A tyrosine in a surface loop, followed directly by a second tyrosine and an arginine, marks this site on the eukaryotic large ribosomal subunit protein eL30. The binder is a nanobody, numbered sequentially along its chain rather than by an antibody scheme. Every structure here is modeled, and every verdict on binding is a prediction from those models, not a measurement.

Target sequence: MVATKKTKKSLESINSRLQLVMKSGKYVLGYKQTLKMIRHGKVKLVILANNCPALRKSEVEYYAMLAKTGVHHYSGNNIELGTACGKYYRVCTLAIIDPGDSDIIRNMPEQTGEK

Starting nanobody: QVQLVESGGGLVQAGGSLRLSCTASGRTFDDYSIAWFRQAPGKEREFLATVDVATGGTYYMDSVKGRFTISRDKGKNTVYLQMDSLKPEDTAVYYCTAADEDDPEEDYWGQGTQVTVSS

The starting design, our first lead, has no reliable modeled position on the target.

## Round 1: positions 52 and 55

Engineered into CDR2, threonine in place of Asp52 and valine in place of Thr55 are predicted to loosen binding. The mutations remove a charge and make the loop more hydrophobic, but neither design docks convincingly, so contacts cannot explain the drop.

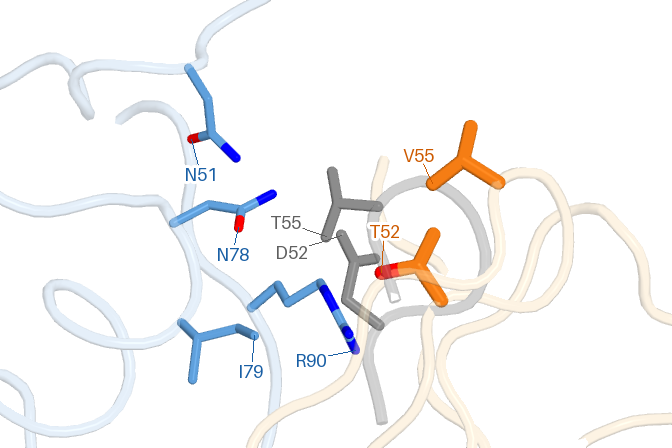
Thr52 and Val55 near target Asn51, Asn78, Ile79 and Arg90, with old side chains gray, new ones orange and target residues blue. Only one of the repeated predictions is pictured each time, with dashes for its possible hydrogen bonds; the discussion ignores those that don't recur across predictions.

## Round 2: positions 33 and 101

For binding, glycine in place of Ser33 (CDR1) and alanine in place of Glu101 (CDR3) presumably make the nanobody inferior to the current lead. Both remove hydrogen-bonding side chains, though there is still no dependable pose to interpret.

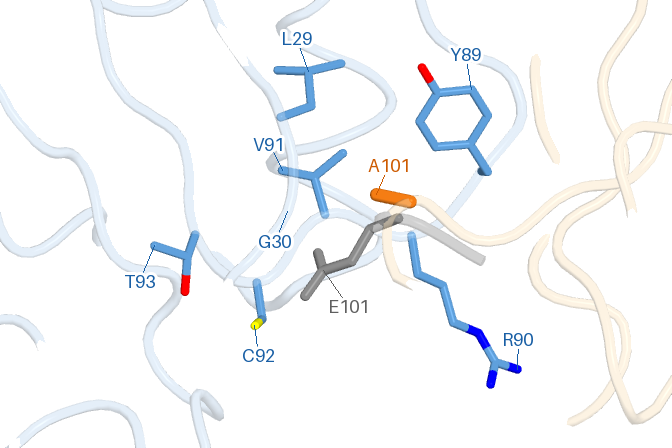
Alanine in place of Glu101, with target Leu29, Gly30 and Tyr89 through Thr93.

## Round 3: positions 30, 33 and 101

With glutamine in place of Asp30 (CDR1), asparagine in place of Ser33 and valine in place of Glu101, the modeled hold is weaker. Two negative charges go, and the placement remains too uncertain to show a cause.

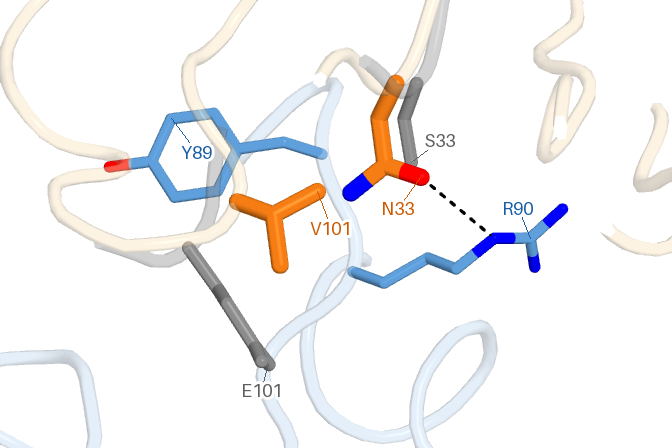
Val101 and Asn33 with target Tyr89 and Arg90, the old binder overlaid on the new pose.

## Round 4: positions 31, 32 and 102

This variant has glycine in place of Asp31 and phenylalanine in place of Tyr32 in CDR1, plus glutamate in place of Asp102 in CDR3. It is predicted to be the weaker binder. Again no trustworthy interface explains why, and the starting design stays the lead.

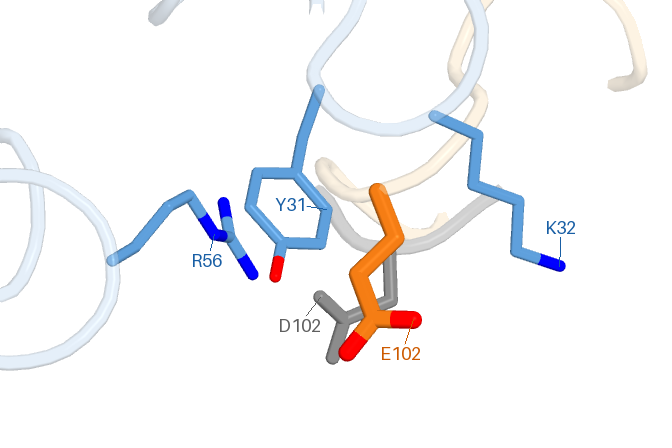
Glutamate in place of Asp102 with target Tyr31, Lys32 and Arg56, the old binder overlaid on the new pose.

## Round 5: positions 57 and 103

Once leucine is in place of Gly57 (CDR2) and glutamate in place of Asp103 (CDR3), predicted affinity is much higher. A credible pose appears, with Leu57 lying against target Asn77 and Ile79, surface that glycine has no side chain to cover. Glu103 makes no consistent contact, so leucine is the likelier contributor, though neither is tested alone. Both carry forward.

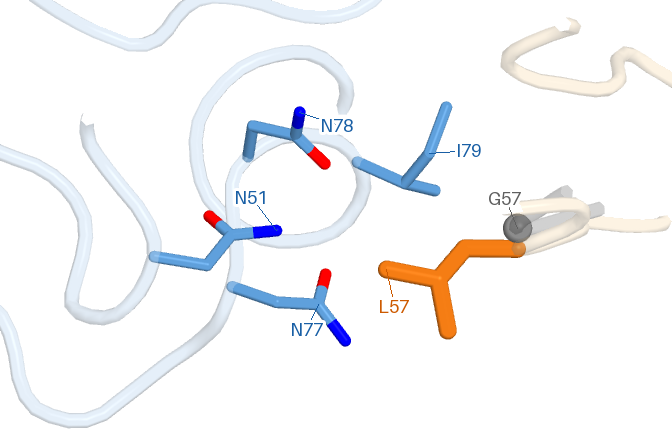
Leucine in place of Gly57, with target Asn51, Asn77, Asn78 and Ile79.

## Round 6: positions 58 and 59

Introducing valine in place of Thr58 and histidine in place of Tyr59, both in CDR2, keeps predicted affinity about level. Position 58 only grazes target Ile79 either way. Tyr59 rests on target Thr83, whereas the smaller histidine merely brushes it and Ile79, and Leu57 loses its Ile79 contact. These losses appear to cost little, and the lead is unchanged.

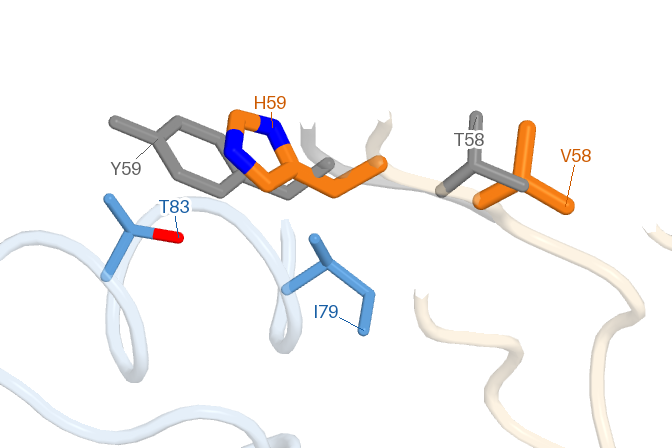
His59 and Val58 with target Ile79 and Thr83.

## Round 7: positions 52 and 107

Built into the current lead, isoleucine in place of Asp52 and alanine in place of Asp107 (CDR3) sharply loosen predicted binding. In the lead, Asp52 forms a salt bridge with target Arg90, hydrogen-bonds to Asn78 and touches Ile79, while Asp107 hydrogen-bonds to target Tyr88. Nonpolar side chains cannot make those bonds, which may be why the pose becomes unreliable.

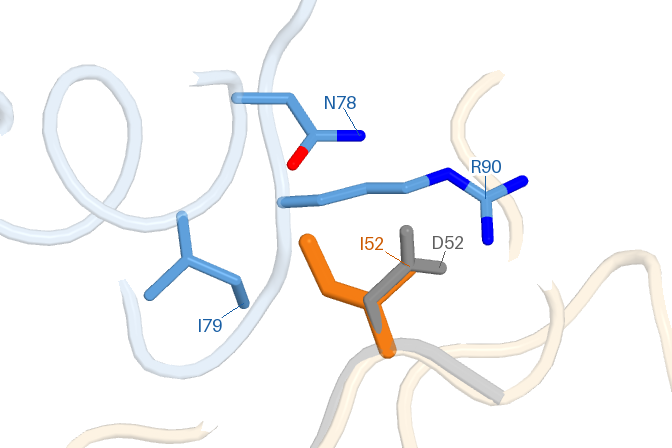
Isoleucine in place of Asp52, laid onto the earlier pose, with target Asn78, Ile79 and Arg90.

## Round 8: positions 100 and 102

Asparagine in place of Asp100 and glutamate in place of Asp102, both in CDR3, presumably make the binder superior to the current lead. Asn100 gives up a salt bridge with target Arg90 and just skims Tyr89. Glu102 keeps aspartate's hydrogen bonds to the backbone of target Tyr31 and Lys32, but trades Lys32 packing and an Arg56 salt bridge for packing against Gly30 and Tyr31.

The longer side chain may fit better, although the contacts do not clearly explain a gain that costs two salt bridges. Both mutations are kept, including the glutamate that was part of a losing set in round 4.

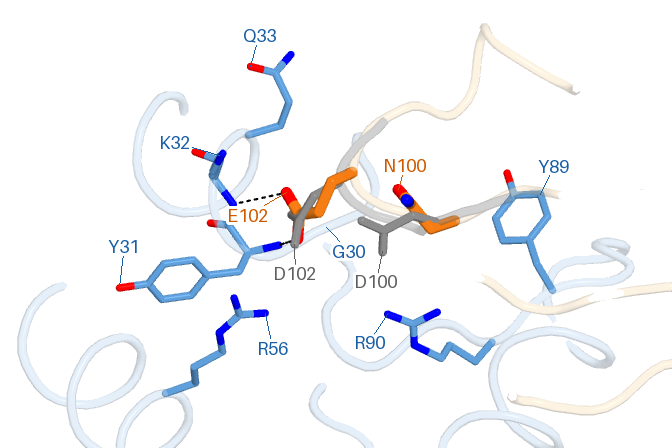
Glu102 and Asn100 with target Gly30 through Gln33, Arg56, Tyr89 and Arg90.

## Round 9: positions 28, 99 and 106

With glycine in place of Thr28 (CDR1), glycine in place of Ala99 and lysine in place of Glu106 (both CDR3), the computed hold is stronger. Positions 28 and 106 have no persistent target contact before or after, and Gly99 loses most of alanine's contact with target Tyr89. Elsewhere, binder Thr50 settles against target Ile79 and Asp52 loses its bond to Asn78. These shifts offer no clear explanation. All three mutations join the lead.

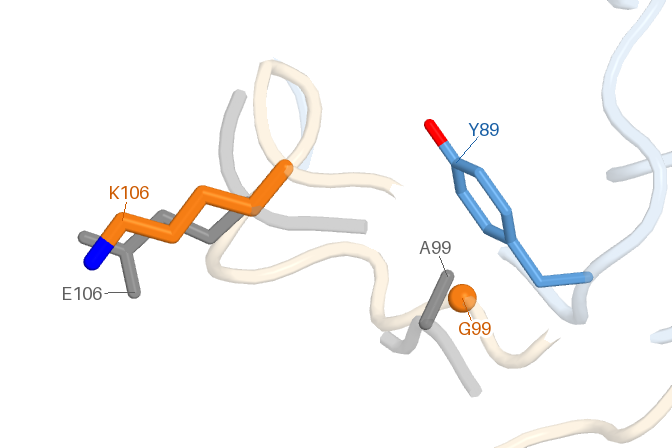
Gly99 and Lys106, with target Tyr89.

## Round 10: positions 33, 50 and 102

This variant takes arginine in place of Ser33, glutamine in place of Thr50 (CDR2) and leucine in place of Glu102. It is predicted to be by far the weaker binder. All three original residues hydrogen-bond to target backbone: Ser33 at Arg90, Thr50 at Tyr88, and Glu102 at Tyr31 and Lys32. Leucine's side chain cannot do that, and the two larger residues may crowd the interface. No reliable pose remains.

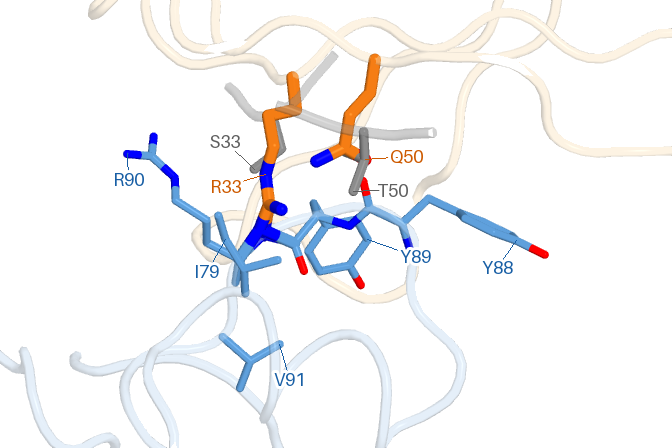
Arg33 and Gln50 with target Ile79 and Tyr88 through Val91.

## Round 11: positions 33, 102 and 104

Once phenylalanine is in place of Ser33, glutamine in place of Glu102 and leucine in place of Pro104 (CDR3), expected affinity is far lower. The nanobody docks differently. Phe33 meets target Met65 and Leu66 instead of Tyr89 and Arg90, and Gln102 has no lasting contact. Where proline skimmed target Leu29 and Tyr89, Leu104 lies against Arg39, Leu66 and Ala67, its backbone hydrogen-bonding to Arg39. The new hydrophobic contacts apparently cannot replace the original interface.

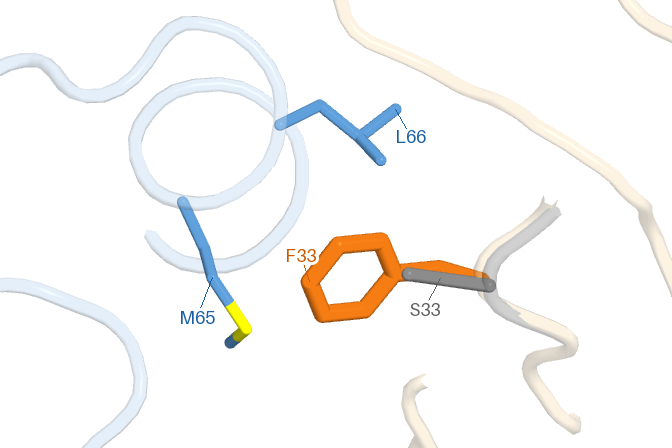
Phenylalanine in place of Ser33 with target Met65 and Leu66, the old binder overlaid on the new pose.

## Round 12: positions 52 and 57

Introducing glutamate in place of Asp52 and glycine in place of Leu57 greatly lowers predicted affinity, and the model no longer settles on a pose. Glutamate retains the charge that pairs with target Arg90, while glycine removes the side chain covering Asn77 and Ile79. Together with round 5, this points to the missing leucine without isolating it.

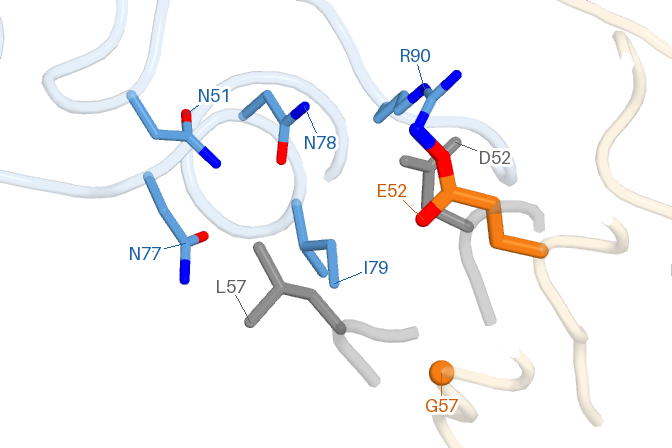
Glu52 and Gly57 with target Asn51, Asn77, Asn78, Ile79 and Arg90.

## Round 13: positions 55 and 105

Engineered into the current lead, serine in place of Thr55 and aspartate in place of Glu105 (CDR3) roughly preserve predicted binding. Threonine brushes target Asn51 and Asn78, serine only Asn78, and position 105 stays uninvolved. Binder Thr50 also slips off target Ile79. Conservative swaps at the margin seem to matter little, and neither is adopted.

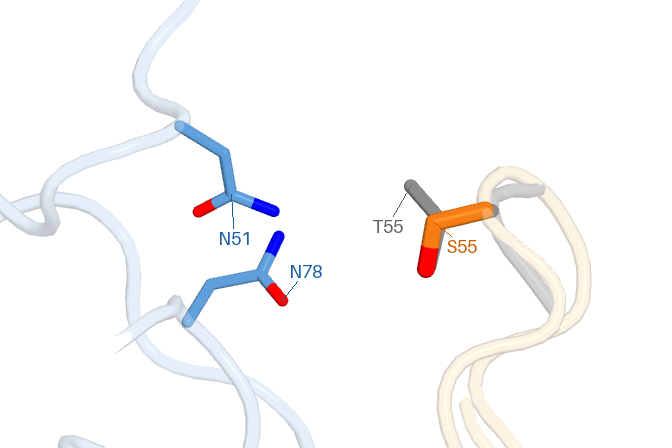
Serine in place of Thr55, with target Asn51 and Asn78.

## Round 14: positions 58, 99 and 102

For binding, valine in place of Thr58, arginine in place of Gly99 and proline in place of Glu102 presumably leave the nanobody far inferior to the current lead. It loses its defined pose. Val58 was tolerated in round 6, so suspicion falls on the others. Arginine puts a long, charged group beside target Tyr89, and proline cannot reproduce glutamate's bonds to the target's Tyr31 and Lys32 backbone.

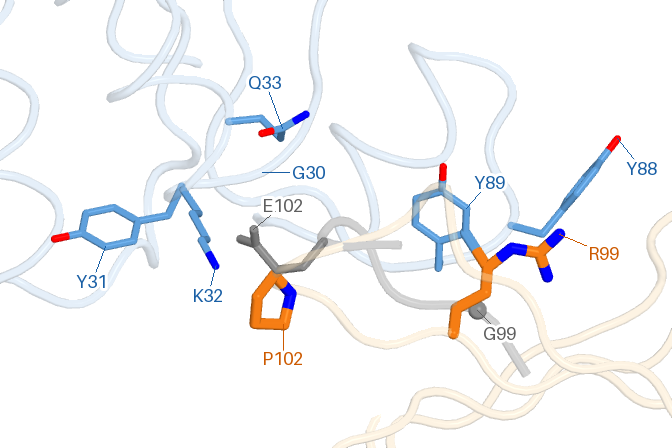
Pro102 and Arg99 with target Gly30 through Gln33, Tyr88 and Tyr89.

## Round 15: positions 50, 59 and 99

With valine in place of Thr50, lysine in place of Tyr59 and isoleucine in place of Gly99, the predicted hold is stronger. Ile99 packs against both target Tyr88 and Tyr89, where glycine hardly reached Tyr89. Tyr59 simply rested on target Thr83, but Lys59 hydrogen-bonds to it and to the Lys87 backbone while lying along Ile79 and Tyr88. Val50 gives up threonine's bond to the Tyr88 backbone and makes only light contacts.

Meanwhile, binder Glu101 gains contact with target Leu29 and a salt bridge to Arg90, and Asp52 leaves Ile79 but regains its Asn78 bond. Fuller packing around the tyrosines plausibly helps, though no single mutation can be credited. All three carry forward.

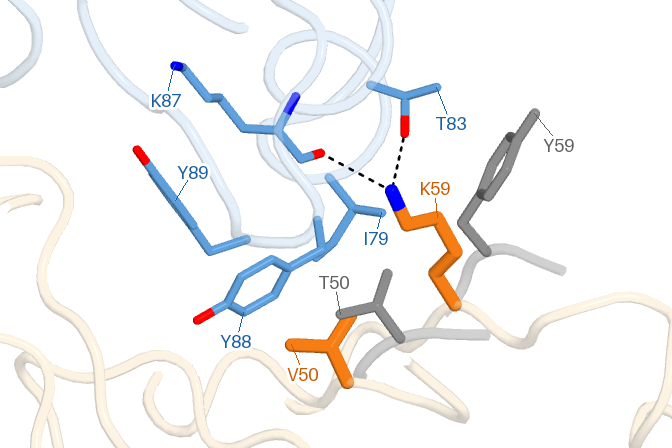
Lys59 and Val50 with target Ile79, Thr83, Lys87, Tyr88 and Tyr89.

## Round 16: positions 52 and 55

This variant carries glutamate in place of both Asp52 and Thr55. It is predicted to be about as strong a binder as the current lead. Glu52 keeps the bonds to target Asn78 and Arg90 and adds packing against Asn78 and Ile79. Glu55 turns a glancing contact with target Asn51 into a hydrogen bond, and the backbone of binder Asp30 bonds to target Arg90. The extra contacts bring no clear gain, so the lead stands, but position 52 appears to accept either acid here.

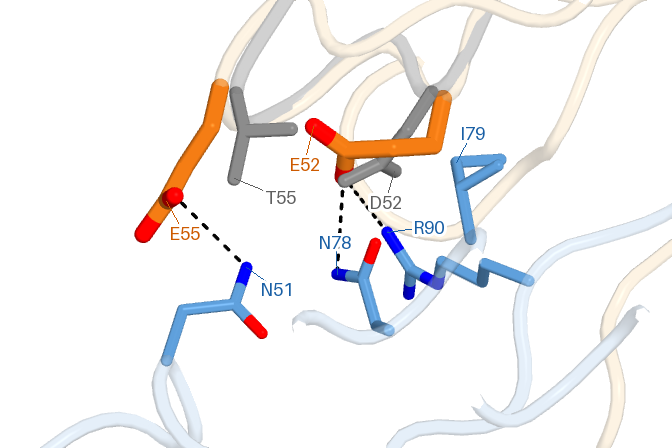
Glu52 and Glu55 with target Asn51, Asn78, Ile79 and Arg90.

## What the target wants

The best design is the round 15 lead, which has a confidently modeled interface and is predicted to bind far better than the start.

Final nanobody: QVQLVESGGGLVQAGGSLRLSCTASGRGFDDYSIAWFRQAPGKEREFLAVVDVATGLTKYMDSVKGRFTISRDKGKNTVYLQMDSLKPEDTAVYYCTAINEEEPEKDYWGQGTQVTVSS

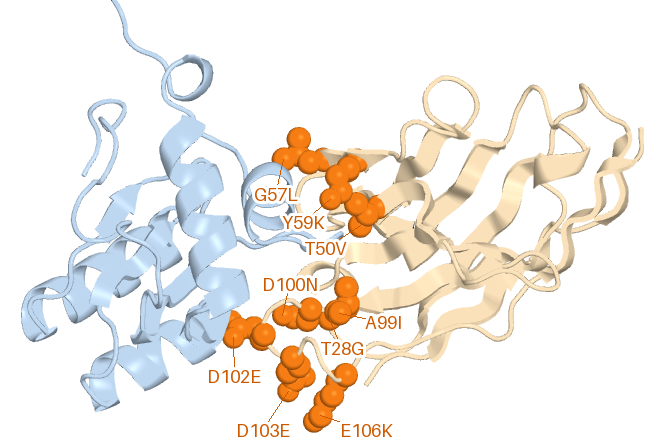
The final complex, with the target pale blue, the binder pale orange and side chains that differ from the start as orange spheres.

The predictions favor enclosing target Tyr88 with largely hydrophobic side chains: binder Ala35, framework Phe37 and Phe47, Thr97 and Ile99, the last also covering Tyr89. They favor leucine at binder position 57 against target Asn77, and a long hydrogen-bond donor such as lysine at 59, reaching target Thr83 and the Lys87 backbone.

Polar contacts complete the modeled interface. Target Arg90 pairs with acids at binder positions 52 and 101, and its backbone bonds to the small binder Ser33. Binder Glu101 also bonds to the backbone of target Cys92 and Thr93, and Glu102 to that of target Tyr31, Lys32 and Gln33.

Although the mutations were only tested in combination, the predictions argue against removing the acid at binder positions 52, 101 or 102, and against bulk at 33, glycine at 57 or arginine at 99.